Designing a minibinder for a Corynebacterium phosphopantetheine-binding protein

The target is a phosphopantetheine-binding protein from Corynebacterium, possibly a single domain of it: MTAQRDRVAEFVCEILYIDDEDLIDGDDTDLREFGLDSVRFMMLLDALELTGEEGVVQRIFAVPTIRTLVEETCRR

The starting binder has 75 residues: MEEVLERIRELAEEAKEEAEEEYPDSELAKKKIQILAEKFEELAKRRLKKGDVSREVLIAFFRILLEFLFQEISN

In silico complex, binder last:
Amino acid sequence: MTAQRDRVAEFVCEILYIDDEDLIDGDDTDLREFGLDSVRFMMLLDALELTGEEGVVQRIFAVPTIRTLVEETCRR
Amino acid sequence: MEEVLERIRELAEEAKEEAEEEYPDSELAKKKIQILAEKFEELAKRRLKKGDVSREVLIAFFRILLEFLFQEISN
């Protein structure tokens, strides 16, 4: 879990051009507040290989946080 | 592959028409829709060649991306 969280956070920070320390609410930070737009959302889900099921994409869209991304990578 | 790409293009054009109806200055919105569609086509081509994602899921993903984009431009 910690290793997976760190991997996900690395992708998020790279794609959004932020540091992990910028995430004021930690893993519950709404990434839309930190530069997540439609193109970056697409890039992030593609990089994490989370594009294989519509339900996964919808759940992340609803709550776009590191916590949700980690949960979905573990579920796949 | 061409059928999925054609459908993406159709959805993008429908979204541009919707943007024109919703926003007085729709040119930025239409440009953002076009950029998203072009980038998504590149993704779709790659995934269809790899064969690890169904055509229906790719189309559904693009629709969600358009929803994200409309939320983005509404702010």

The site on the target combines nonpolar helical residues (V39, F41, M42, L45, V57, F61) with polar R32, D37, S38 and D46 and a loop from T51 to E53. The binder meets it with its second and third helices. All structures and binding outcomes here are predictions, with no measurements behind them. Each step makes several substitutions in the current lead, the best design so far, so none can take sole credit or blame.

The first step makes I64Q, F68Y and E72Q in the binder's third helix. I64 touches target V57, Q58 and F61, F68 lies among target R32, L36, D37, S38, F41 and F61, and E72 hydrogen-bonds to target S38. Does the target gain a stronger partner? No, a weaker one is predicted. Y68 and Q72 hydrogen-bond to the target's L36 backbone, but the S38 bonds vanish and Q64 leaves target Q58 and F61. The new bonds probably cannot repay those losses.

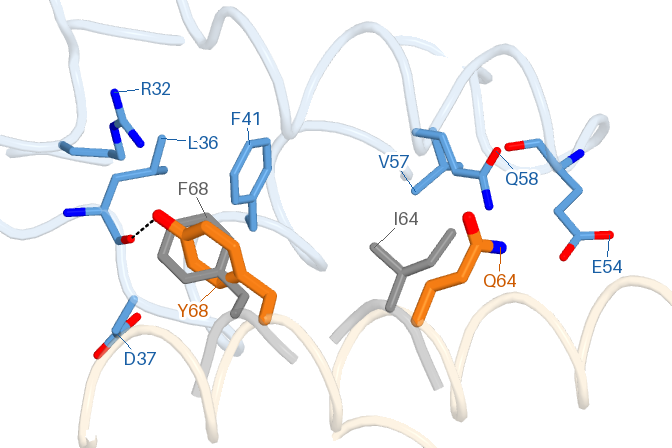
F68Y and I64Q, with old side chains in gray, new ones in orange and target residues, including L36, F41 and V57, in blue. Dashes in these pictures mark polar contacts in a single prediction; the text follows the consensus of the predictions, so the two can differ.

Next come R47K, V53M and F62Y. Binder R47 forms a salt bridge and a backbone hydrogen bond with target D46, loop residue V53 grazes target T51 and G52, and F62 has no steady contact. What happens to the interaction? It is predicted to tighten, and this becomes the current lead. K47 keeps the salt bridge alone, Y62 stays off the target, and M53 settles against T51 and G52. Methionine's longer reach is a plausible reason.

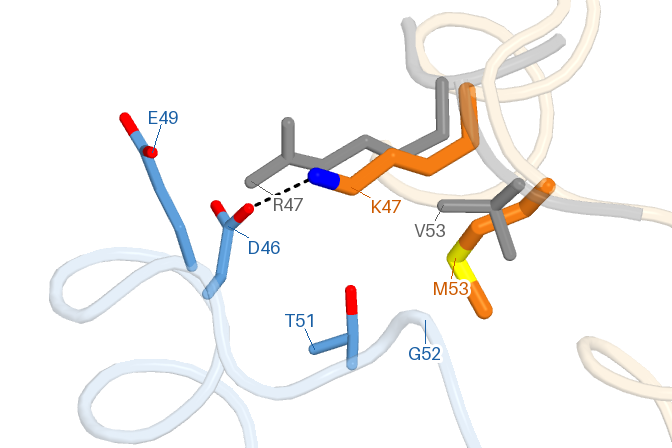
R47K and V53M with target D46, T51 and G52.

Now take L36D, L65Y and E72D. Binder L36 rests on target S38 and V39, L65 on target F41 and M42, and E72 bonds to S38. Is this better, worse or a tie? Far worse in the prediction, with no reliable placement of the binder. A charge beside V39, a bulky ring at 65 or a shorter reach at 72 could each contribute.

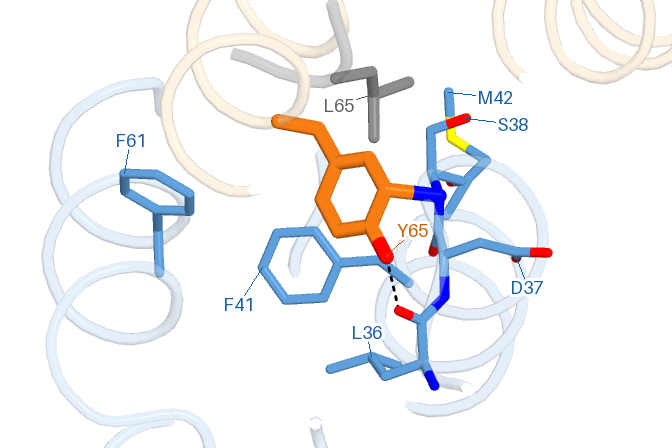
L65Y with target S38, F41 and M42.

The following step tries L36Y, K39L and E67Y. Binder L36 and K39 share target V39, K39 also meets M42, and E67 leans on target F61. Is binding worse or better? It is predicted to be much worse. The binding arrangement becomes uncertain, so contacts cannot explain the result.

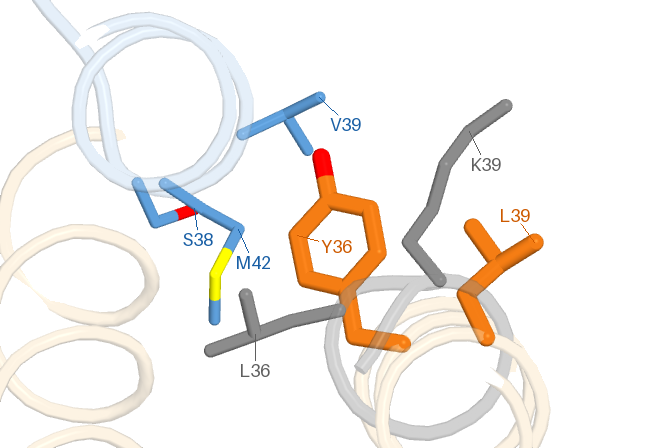
L36Y and K39L with target S38, V39 and M42.

Consider K47Q, I64V and Q71I. Binder K47 pairs with target D46, I64 covers target V57, Q58 and F61, and Q71 touches that F61 and, in the current lead, hydrogen-bonds to target R32. How does the interaction change? The modelled interaction is diminished. V64 keeps its neighbours and Q47 bonds to target T51, but the salt bridge and the R32 bond are gone, which may be the cost.

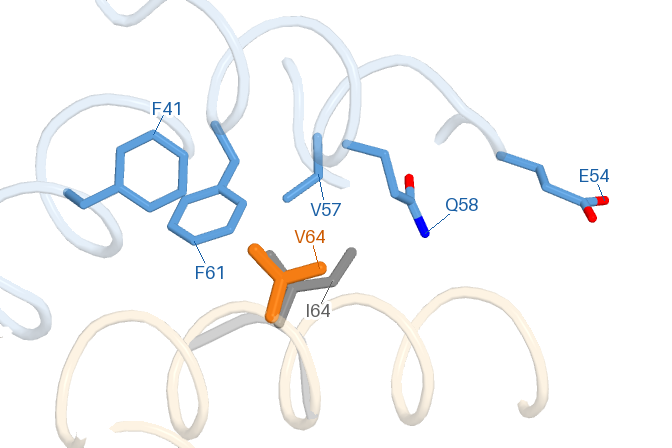
I64V with target V57, Q58 and F61.

Then come F61M, I64W and Q71E. The binder's own F61 sits among target M42, L45, T51 and V57, while I64 and Q71 flank the target's F61. Do these make a stronger partner? No, a far weaker one is expected. M61 loses M42 and V57, W64 finds no new neighbours, and the hydrogen bonds to target R32 and the S38 side chain disappear. Methionine probably fills this nonpolar hollow less well than a ring.

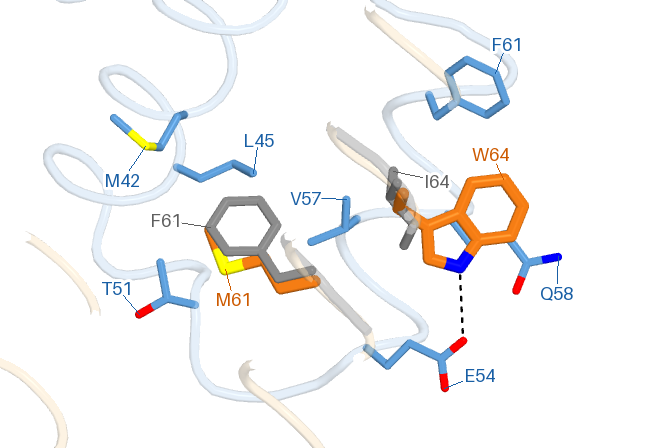
I64W and F61M with target M42, L45, V57 and F61.

Another step combines K39F, L65M and E72N. Binder K39 and L65 both touch target M42, and E72 bonds to target S38 despite the like charge of nearby D37. What does this do to the interaction? It loosens it greatly in the model, leaving no trustworthy binding geometry. Removing a possible repulsion is evidently not enough in this combination.

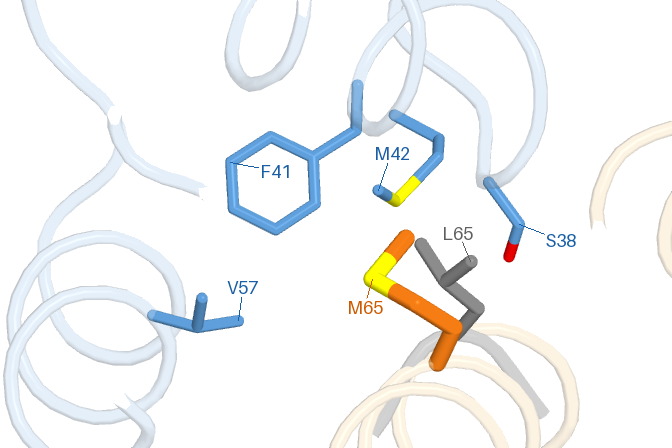
L65M with target S38, F41 and M42.

Now try M53F, I64V and Q71N. Binder M53 lies on target T51 and G52, I64 on target V57, Q58 and F61, and Q71 reaches target R32. Better, worse or tie? The prediction is worse. F53 keeps the loop contacts, but V64 loses Q58, N71 loses R32 and only skims target F61, and binder E72 drops a bond to S38. The shorter side chains seem to fall short of their partners.

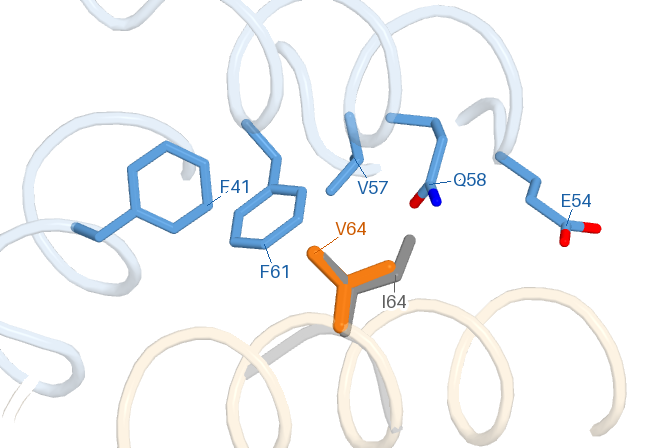
I64V with target V57, Q58 and F61.

Next are L36D, F61Y and F68Y. Binder L36 touches target V39, F61 nestles by target M42 and L45, and F68 meets target F41 and F61. Does binding get worse or better? Much worse, as computed, and the binder has no dependable position. All three substitutions bring polar groups to nonpolar surfaces, where shedding water is likely to be costly.

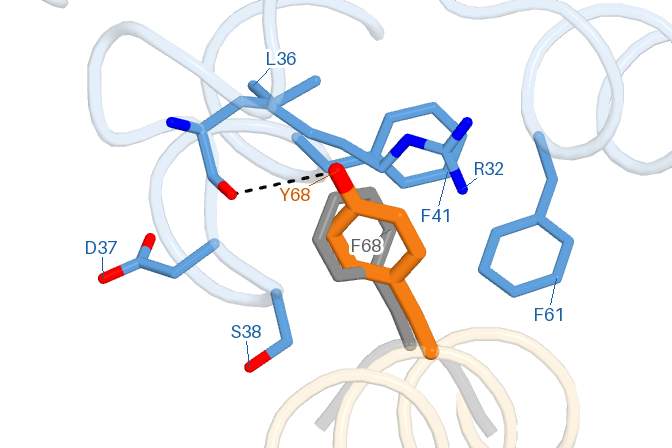
F68Y with target L36, F41 and F61.

Take L36I, K47R and F61K. Binder L36 contacts target S38 and V39, K47 pairs with target D46, and F61 occupies the hollow by target L45 and V57. How is the interaction altered? It is predicted to be sharply diminished, with no credible docked arrangement. Burying lysine's charge among nonpolar residues is the likeliest problem.

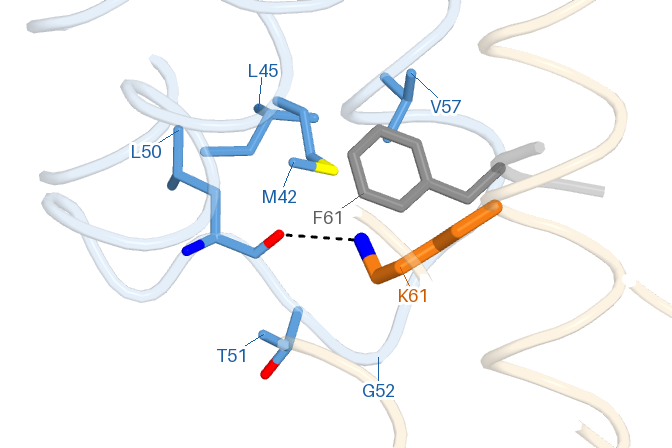
F61K with target M42, L45 and V57.

The next substitutions are L43I, R46G and E67K. Binder L43 touches target M42 and D46, R46 forms a salt bridge with D46, and E67 rests on target F61. Is the result a stronger partner? No, it is modelled as weaker. I43 and K67 keep their contacts, but G46 has none that lasts. Glycine gives up the salt bridge and may also destabilize the helix.

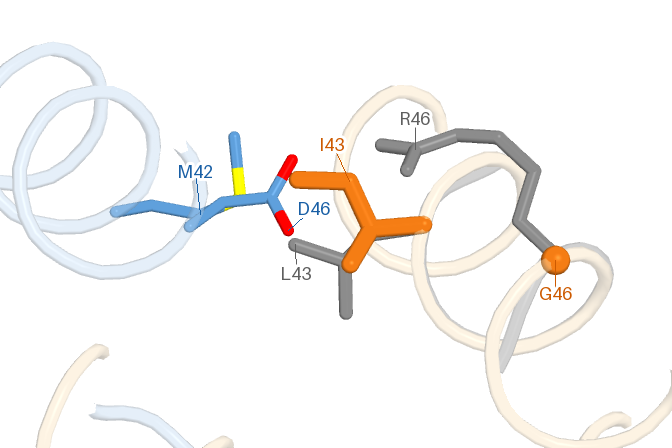
L43I and R46G with target M42 and D46.

Now come K39S, K47R and A60G. Binder K39 spans target V39 and M42, K47 pairs with target D46, and A60 touches target E54. What becomes of the interaction? It is expected to loosen. R47 keeps the salt bridge and adds a bond to target T51, but S39 loses V39 and G60 hardly reaches E54. Less packing and weaker helix formers may outweigh the added bond.

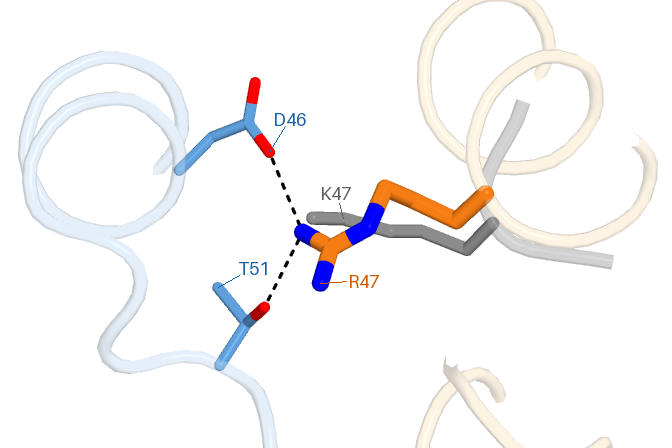
K47R with target D46 and T51.

Consider K47R, L65M and E67A. Binder K47 meets target D46, L65 meets target F41 and M42, and E67 meets target F61. Which fits: better, worse or tie? Worse, by a large predicted margin. R47 keeps the salt bridge and M65 adds target S38, but A67 leaves the target. The binder's F61 loses target V57, and contacts with target G52 and E54 change too, suggesting that the third helix sits less well.

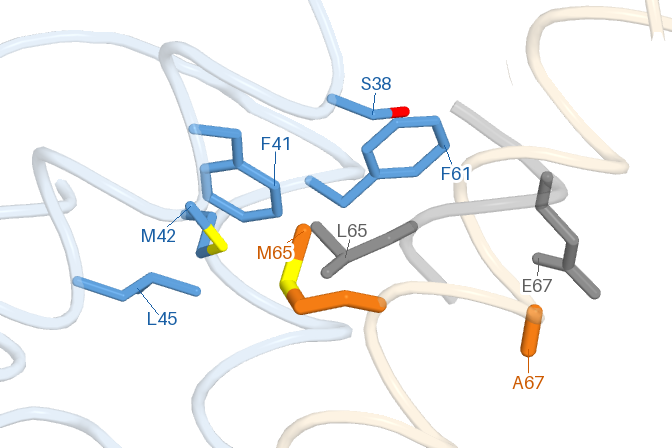
L65M and E67A with target F41, M42 and F61.

Then try L36S, K47H and F68V. Binder L36 covers target V39, K47 offers target D46 a positive charge, and F68 spreads from target R32 to F41 and F61. Is binding worse or better? The computed result is far worse, and the binder's placement is unresolved. Smaller residues at 36 and 68 probably leave gaps, and histidine is usually uncharged.

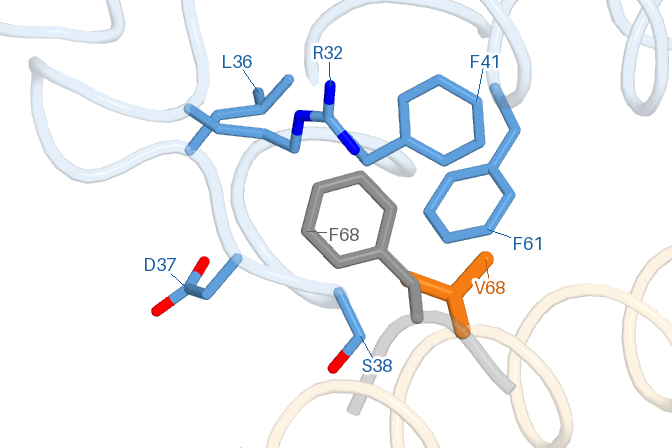
F68V with target R32, F41 and F61.

Another step makes K39P, E67M and L69M. Binder K39 touches target V39 and M42, E67 touches target F61, and L69 brushes target S38. How does this alter the interaction? It is diminished in the prediction. The methionines behave much like their predecessors, while P39 loses V39. Proline lacks a backbone hydrogen-bond donor and may distort the second helix.

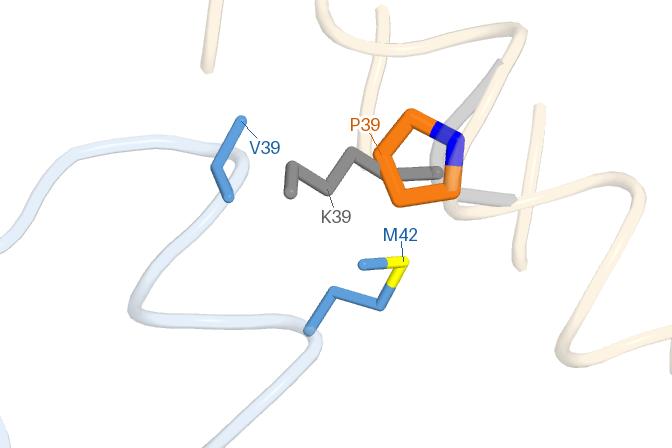
K39P with target V39 and M42.

Next come L43F, L65V and S74A. Binder L43 lies against target M42 and D46, L65 against target F41 and M42, and S74 has no steady contact. Does the target get a stronger partner? Yes, a stronger one is predicted, and it becomes the current lead. F43 extends to target T51, V65 trades M42 for S38, binder L69 rests more fully on S38, and A74 stays clear. A larger ring on one helix and a smaller residue on the other may improve the fit.

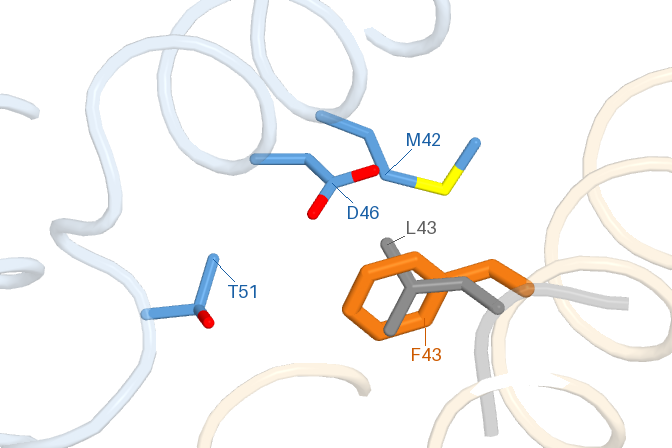
L43F with target M42, D46 and T51.

Now take F61Y, Q71M and E72Q. Binder F61 sits among target M42, L45, T51 and V57, while Q71 and E72 bond to target R32 and S38 respectively. What do these do to the interaction? They are predicted to loosen it greatly. Y61 keeps its neighbours and bonds to the M42 backbone, but the R32 and S38 bonds vanish. Those losses, or a hydroxyl in a nonpolar hollow, may be responsible.

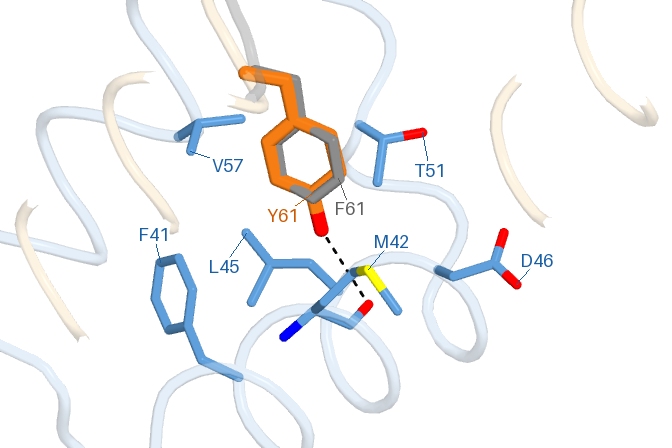
F61Y with target M42, L45, T51 and V57.

The best design carries R47K, V53M, F62Y, L43F, L65V and S74A, and is predicted to bind better than the start, with a confidently modelled interface: MEEVLERIRELAEEAKEEAEEEYPDSELAKKKIQILAEKFEEFAKRKLKKGDMSREVLIAFYRIVLEFLFQEIAN

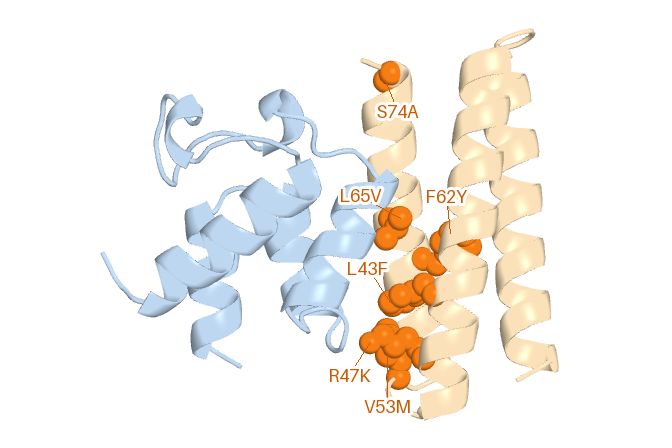
The final complex, with the target in pale blue, the binder in pale orange and side chains that differ from the start as orange spheres.

The predictions favor a nonpolar core of binder F61 against target M42, L45 and V57, F68 against target F41 and F61, I64 against target V57 and F61, and L36 against target V39. Every design that replaces one of these fares worse, though always alongside other substitutions. Binder F43 and M53, reaching target T51, and a compact V65 beside target F41 belong to the favored combinations.

Around that core, the predictions favor positive binder residues at 46 and 47 for target D46, the long K39 over target V39, Q71 for target R32, and E72 for target S38, even with D37 nearby. They argue against charges or hydroxyls in the core, shortening side chains that reach polar partners, and putting glycine or proline in the contacting helices.